Minibinder design against a bacterial HEPN AbiU2-like domain-containing protein

Target sequence: MPELDFMTRSDIESAIRRIDELFACQIFTQANSRHVLFRAAFIELLIALRDLMYKTEAFSSRINFDDDVKKLARVNDVSDLIKYVRDALCHPDSENHYIEAGMKATFNVAFGRCNLLSIGDFVQASLYEDDICFFFGSHGIYLQRHVVRAFNEAKAKLQPLLAVPL

Starting binder sequence: MRKVKFKTKSGTEVTLWLSDEPTTSANIFVLENPDDEEDSVAVLVYPSEEDPDTFVVEIRTKGSPKPKRVEVSPDDEVVEVSLED

This is the structural model for those sequences.
Amino acid sequence: MPELDFMTRSDIESAIRRIDELFACQIFTQANSRHVLFRAAFIELLIALRDLMYKTEAFSSRINFDDDVKKLARVNDVSDLIKYVRDALCHPDSENHYIEAGMKATFNVAFGRCNLLSIGDFVQASLYEDDICFFFGSHGIYLQRHVVRAFNEAKAKLQPLLAVPL
Amino acid sequence: MRKVKFKTKSGTEVTLWLSDEPTTSANIFVLENPDDEEDSVAVLVYPSEEDPDTFVVEIRTKGSPKPKRVEVSPDDEVVEVSLED
Repeated sequence: MPELDFMTRSDIESAIRRIDELFACQIFTQANSRHVLFRAAFIELLIALRDLMYKTEAFSSRINFDDDVKKLARVNDVSDLIKYVRDALCHPDSENHYIEAGMKATFNVAFGRCNLLSIGDFVQASLYEDDICFFFGSHGIYLQRHVVRAFNEAKAKLQPLLAVPL
Repeated sequence: MRKVKFKTKSGTEVTLWLSDEPTTSANIFVLENPDDEEDSVAVLVYPSEEDPDTFVVEIRTKGSPKPKRVEVSPDDEVVEVSLED
């Protein structure tokens, strides 16, 4: 079994705890969408999750499901999508805010199944009544179908490594 | 869902759907045209201070000193906005 060094294990456990706490506070609801910390909490969530998924790939295997993932702009699976969104969240000048050159549409949020925006032939729309979709350029990321699922898969892949005594 | 519709100078159609729920997140989107700066549009949406169920939609064209400001009340179904002077 591969072993995690002390610092890497500590980083993984801290990321898991932080993501658990972010979900437990229940900020990601329509009623909280104007809360001053709504955007900040999502930014923190994606930073922690991207790091966790990077370590999951390095020490176990890539999380690569692609349900509801558009195959555009270097994105082929959920790991690419989460990197895409995290890069957009951390870099105001990122190309990841753009649908195409000159067409910026970013951090728009759809609660439930609805259209949000159309620009010419481009449409931002959430397809699921029981989810929340966050939009960044040409991409949408679902809280339950992408973020929560990827987190749970990361935890499952890392569990054997975390069970090994230090 | 309430709608706001407008066309850019080049004729690109834009539709924005506003939630009937009181908590649509504030959104910013920008349509930049590097080949024609007059076709560039920025949009901001936020709730009215006077009535939280009314949305304010500000549509700014590049070079214009004043944004077009539209209030979208709960009674509105479709609000069409002209960007021409």

Nothing here is measured in the lab: both the structures and the effect of each substitution are computed predictions.

Trial 1 makes the loop substitution E21→R in the starting binder, the first reference, and predicted affinity is lower. E21 rests against target Q30, whereas the arginine forms a salt bridge with target E129. Binder E32 gains a hydrogen bond to target Y98, but binder F29 loses target A105 and I119, and binder L31 loses target M103. These hydrophobic losses may outweigh the new charge pair.

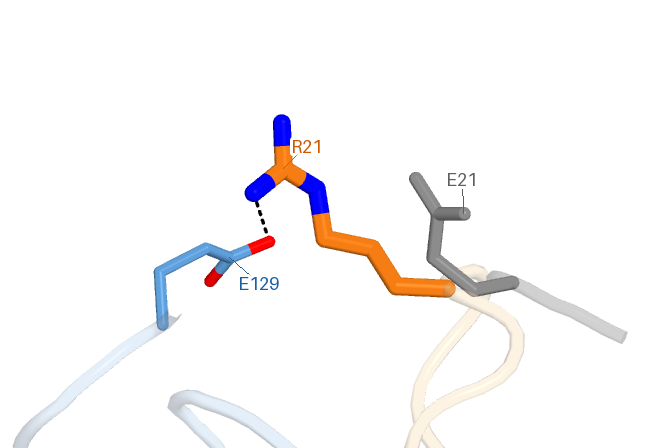
E21→R near target E129, with the old binder laid onto the new pose, the old side chain gray, the new one orange and target residues blue. The close-ups each come from a single predicted structure, whose polar contacts are dashed; the description keeps to bonds found in a majority of the models.

Trial 2 combines V14→I and N27→T in strands with E32→P and P52→Y in loops, and comes out behind in the prediction. I14 keeps its contact with target I119, and Y52 settles against target R34, but T27 only grazes target N108. Proline has no backbone NH to donate, and P32 gives up the backbone hydrogen bond to target G102, touching M103 instead. Binder L31 also loses its hydrophobic contacts.

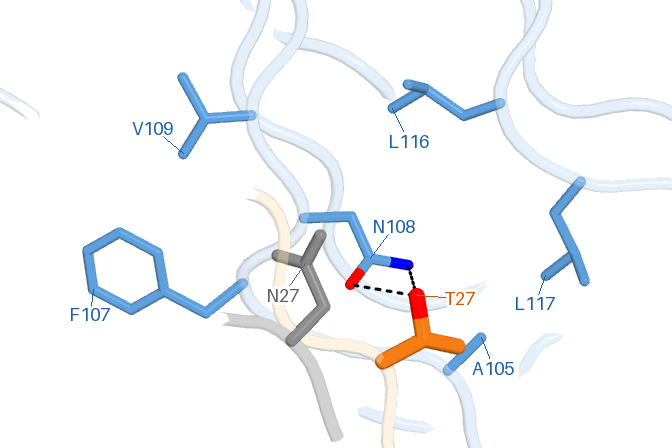
N27→T among target A105, F107, N108, V109, L116 and L117.

In trial 3, the strand substitutions T15→G, W17→Q, N27→E and I28→V give a much lower predicted affinity. The broad ring of W17 covers target N115 through S118, while glutamine touches only N115. Backbone pairing with target L116 and S118 survives, E27 hardly reaches target N108, and position 28 remains marginal. Loss of the ring is a plausible cause, though it is not tested alone.

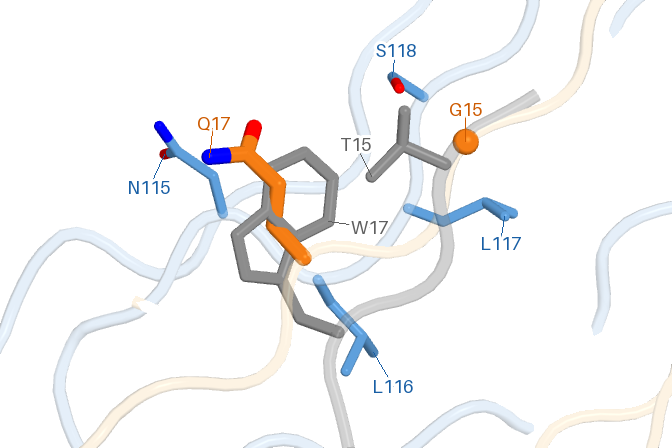
W17→Q and T15→G beside target N115, L116, L117 and S118.

With L16→D in the second strand and T23→V and L31→E in loops, trial 4 falls behind in the prediction. Both leucines meet hydrophobic target residues, L16 at L117 and L31 at M103 and I119, and their acidic replacements make only glancing contacts. V23 gains target Q30, while binder F29 slips off target A105 and L117. Carboxylates probably suit this greasy surface poorly.

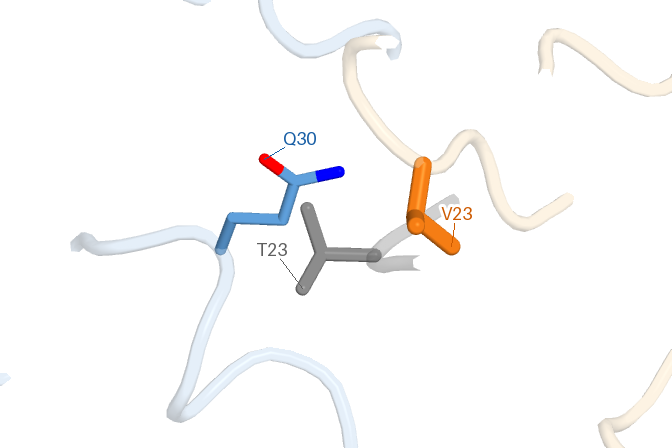
T23→V near target Q30, with the old binder laid onto the new pose.

Trial 5 changes the loops with T23→A, T24→G and L31→N, and predicted affinity drops. The threonines only brush the target around S33 and R34, and their smaller replacements do no more. N31 finds no lasting partner in place of target M103 and I119. The binder shifts, with its N27 leaving target N108 and its F29 leaving target A105 and L117.

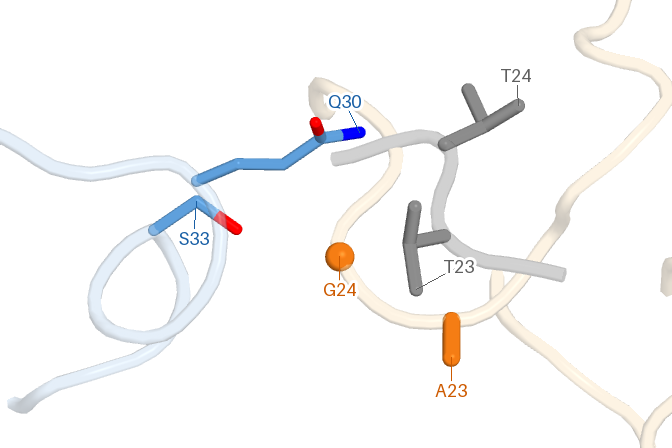
T23→A and T24→G near target Q30 and S33, with the old binder laid onto the new pose.

Trial 6 brings E21→D and P34→L in loops and N27→D and V30→N in the third strand, leaving predicted affinity about the same. The binder repositions: D27 forms a salt bridge with target R34 and hydrogen bonds to S33 and V109, while N30 pairs with target T106 instead of K104. D21 bonds to target Q30, and L34 skims target G102. Binder F29 loses its hydrophobic partners, so gains and losses may cancel. The starting binder remains the reference.

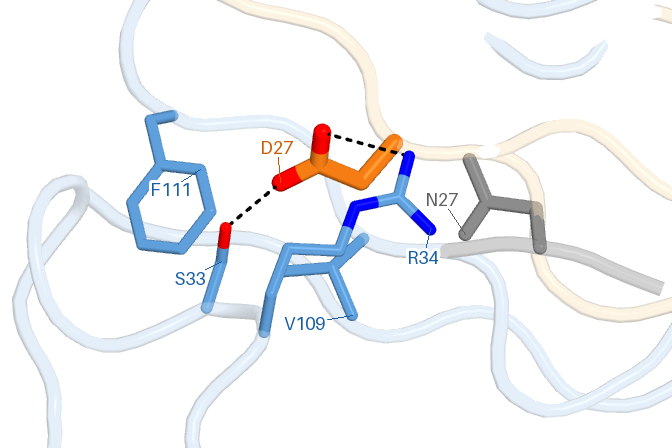
N27→D with target S33, R34, V109 and F111, the old binder laid onto the new pose.

Trial 7 joins P22→I and L31→N in loops with F29→V and V30→I in the third strand, and predicted affinity is higher. The strand slides by one residue. V29 takes over the backbone pairing with target K104 from position 30, I30 inherits target M103 and I119 from position 31, and N31 replaces binder E32 at target G102. I22 reaches target C114 and L116, which the proline does not, and binder E21, T23 and S25 gain hydrogen bonds to the backbones of target F111, V109 and T106.

L31→N also appears in trial 5, and may work here because I30 assumes the leucine's role. No substitution can be credited alone, and all four enter the new reference.

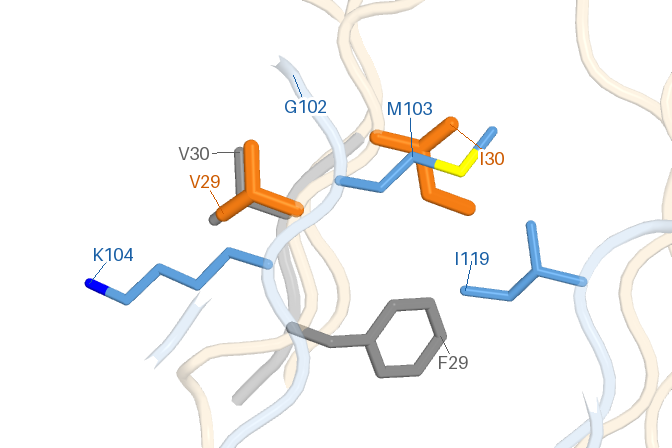
F29→V and V30→I with target G102, M103, K104 and I119, the old binder laid onto the new pose.

In trial 8, T12→G and F55→W in strands and E21→R and E32→A in loops come out far behind in the prediction. R21 keeps the backbone bond to target F111 and adds a salt bridge to E129, along with contacts at R113 and C114. However, G12 loses target I119, A32 loses target M103, and W55 still only grazes target R34. Binder I22 also leaves target C114, and binder S25 loses its hydrogen bonds, so the cost may be spread across the interface.

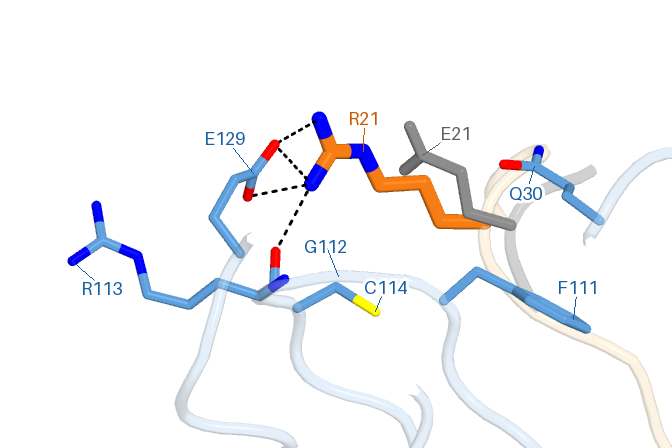
E21→R among target Q30, F111, G112, R113, C114 and E129.

Trial 9 tests L16→F alone in the second strand, and predicted affinity falls. In this pose the leucine makes only faint contact with target L116 and L117, while the phenylalanine lies against L117. The added contact does not explain the result, though the ring may be too bulky for this site.

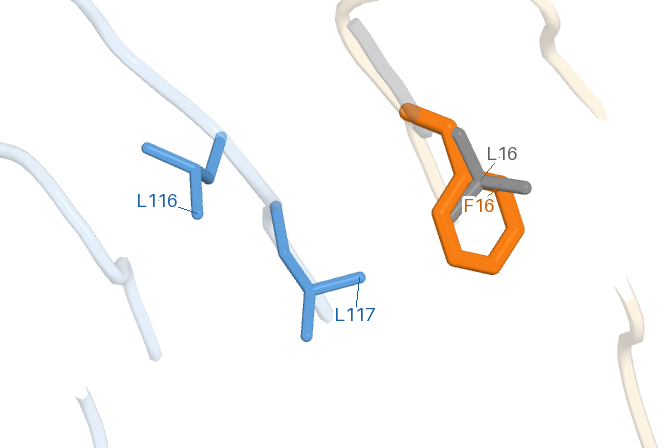
L16→F beside target L116 and L117.

Trial 10, with D20→E and I22→L in a loop and N27→G in the third strand, ends up behind in the prediction. E20 loses a faint contact with target Q30, and L22 keeps target C114 but not L116. G27 trades contacts with target K104 and T106 for a backbone bond to T106. Binder T23 and S25 lose their hydrogen bonds, suggesting that the loop sits less well, perhaps because glycine makes the adjoining strand more flexible.

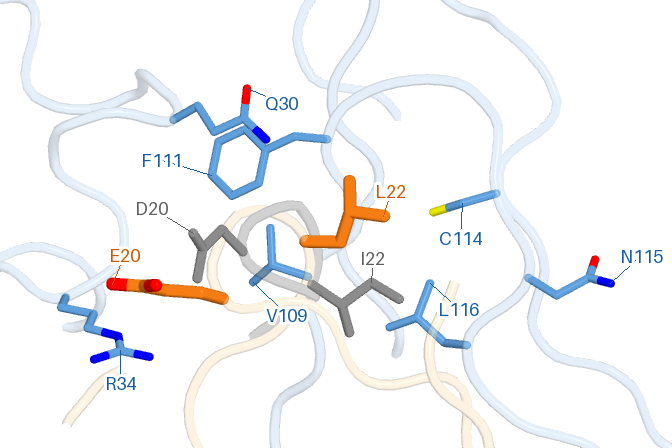
I22→L and D20→E near target Q30, R34, V109, F111, C114, N115 and L116.

For trial 11, E13→H in the second strand leaves predicted affinity essentially unchanged. Both residues pair with target G120 through the backbone, which likely explains why the side chain matters little. The reference keeps E13.

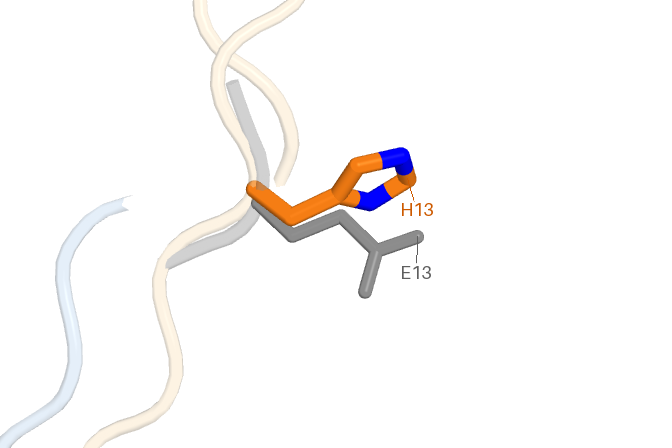
E13→H, with no target residue close enough to be drawn.

Trial 12 applies E21→R alone to the reference from trial 7, and comes out ahead in the prediction. The loop keeps its backbone pairing with target F111, while the arginine adds a hydrogen bond to that residue's backbone and a salt bridge to target E129. Unlike in trial 1, no contacts are lost elsewhere, so the charge pair seems to pay off once the loop is seated. This also suggests that the large drop in trial 8 involves the accompanying substitutions. R21 joins the reference.

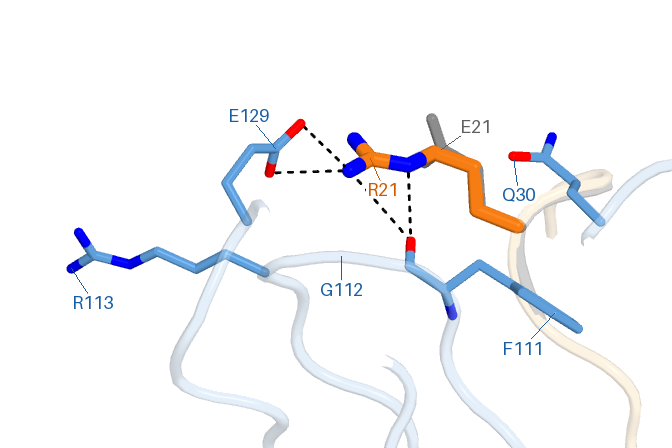
E21→R with target Q30, F111, G112, R113 and E129.

Trial 13 makes W17→D, I28→Y and T61→P in strands and T23→A in a loop, and predicted affinity is much lower. D17 retains target N115 and L116 but loses L117 and S118. Y28 keeps target L117, gains A105, and hydrogen bonds to N108 and Q124. A23 preserves the backbone bond to target V109. Position 61 stays off the interface, although proline could disturb its strand. As in trial 3, removing W17 accompanies a large loss, which implicates the ring without isolating it.

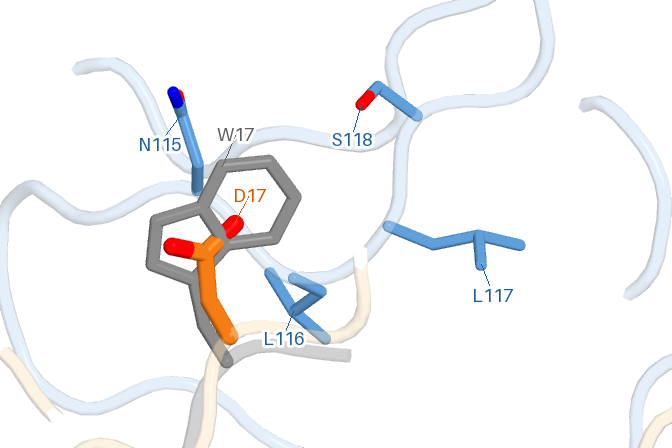
W17→D beside target N115, L116, L117 and S118.

In trial 14, the loop substitution I22→T makes no clear difference to predicted affinity. Threonine lets go of target C114 but holds L116, and binder I30 picks up target M103. Like isoleucine, threonine branches next to the backbone, and that shape may be enough to reach L116. I22 stays in the reference.

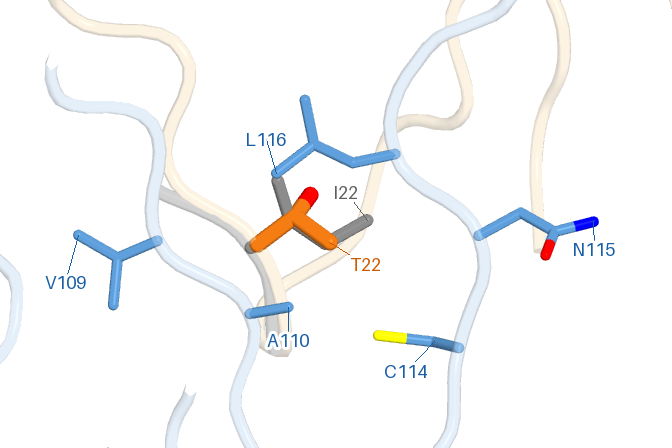
I22→T near target V109, A110, C114, N115 and L116.

Trial 15 puts T12→V, E13→L and T15→Q in the second strand and R21→Y in the loop, and trails the reference in the prediction. The strand keeps its contacts with target S118, I119 and G120, and Q15 adds a hydrogen bond to S118. Y21 leans on target F111 but gives up the arginine's extra hydrogen bond and its salt bridge to target E129, the likeliest cost. Binder E32 also loses target M103.

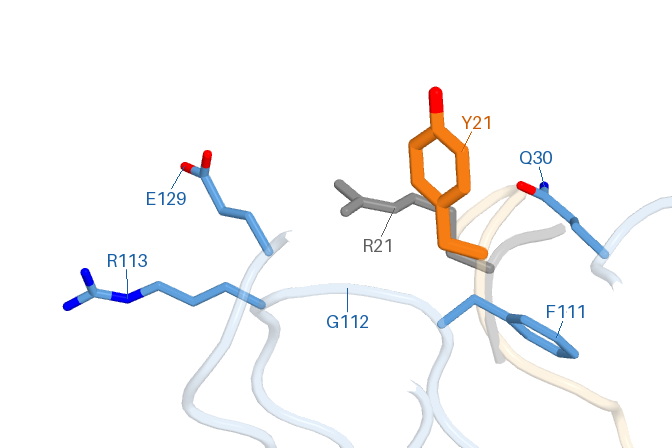
R21→Y with target Q30, F111, G112, R113 and E129.

Trial 16 combines L16→V in the second strand with A26→R and E32→D in loops, and predicted affinity rises. V16, like the leucine, only skims target L116 and L117. The long side chain of R26 reaches target N108, where alanine has no lasting contact. The shorter D32 leaves target M103, while binder N31 settles against target G102. The new reach of R26 and valine's preference for strands could both help, but neither is isolated. All three substitutions are carried forward.

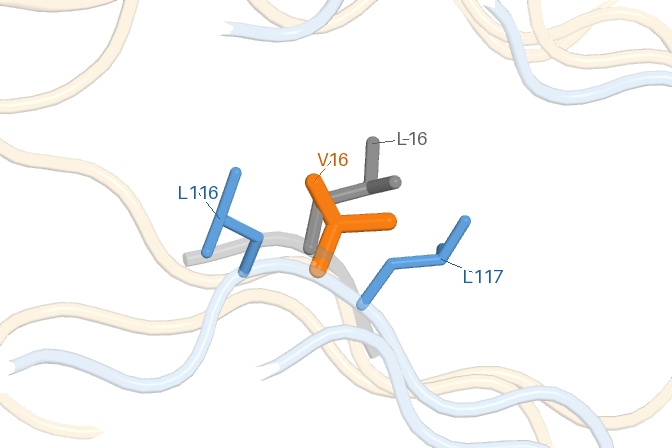
L16→V beside target L116 and L117.

With D20→Y and R21→L in the loop and I30→L in the third strand, trial 17 has a lower predicted affinity. Y20 keeps the backbone hydrogen bond to target Q30 and also rests against it, and L30 adds target M103 to I119. L21 lies against target F111 but can neither form the salt bridge to E129 nor make the arginine's extra hydrogen bond. As in trial 15, added nonpolar contact seems not to make up for these.

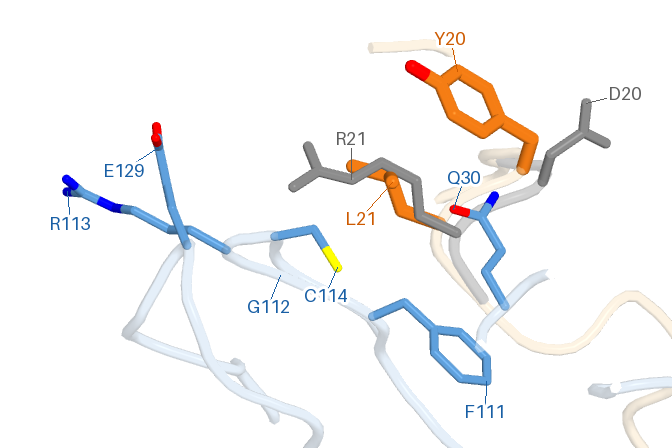
R21→L and D20→Y near target Q30, F111, G112, R113, C114 and E129.

The best design overall is the reference from trial 16, which carries L16→V, E21→R, P22→I, A26→R, F29→V, V30→I, L31→N and E32→D. Its predicted affinity is far higher than that of the starting binder, and its interface is modelled with confidence.

Final binder sequence: MRKVKFKTKSGTEVTVWLSDRITTSRNIVINDNPDDEEDSVAVLVYPSEEDPDTFVVEIRTKGSPKPKRVEVSPDDEVVEVSLED

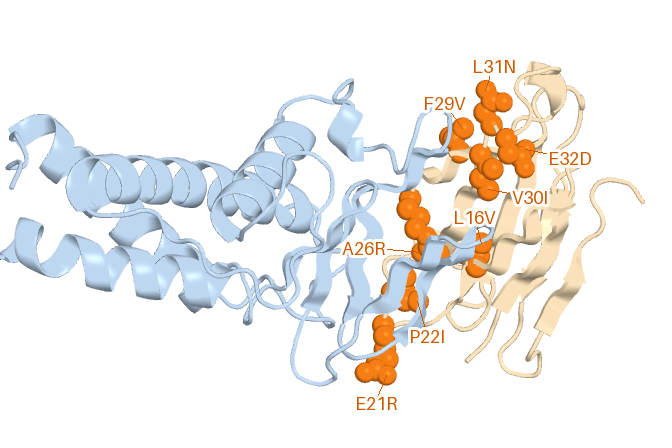
The whole final complex, with the target pale blue, the binder pale orange and the side chains that differ from the start as orange spheres.

The predictions favor a binder that pairs backbone to backbone with the target's strands. Binder positions 13, 15 and 17 meet target G120, S118 and L116, while positions 21, 23, 29 and 31 meet target F111, V109, K104 and G102. On that frame, the favored side chains are a large aromatic at 17 covering target N115 through S118, branched residues at 12, 14 and 30 around target I119, and a hydrophobic residue at 28 against target L117. Isoleucine or threonine suits position 22 beside target L116. Arginine at 21 is favored for target E129 once the loop is paired with F111, and arginine at 26 may help at target N108. Position 13 accepts histidine as readily as glutamate.

The predictions argue against phenylalanine at 16. Less certainly, since these changes come in groups, they also disfavor a smaller polar residue at 17, an uncharged replacement for R21, glycine at 12, 15 or 27, and acidic side chains facing target M103, L117 or I119.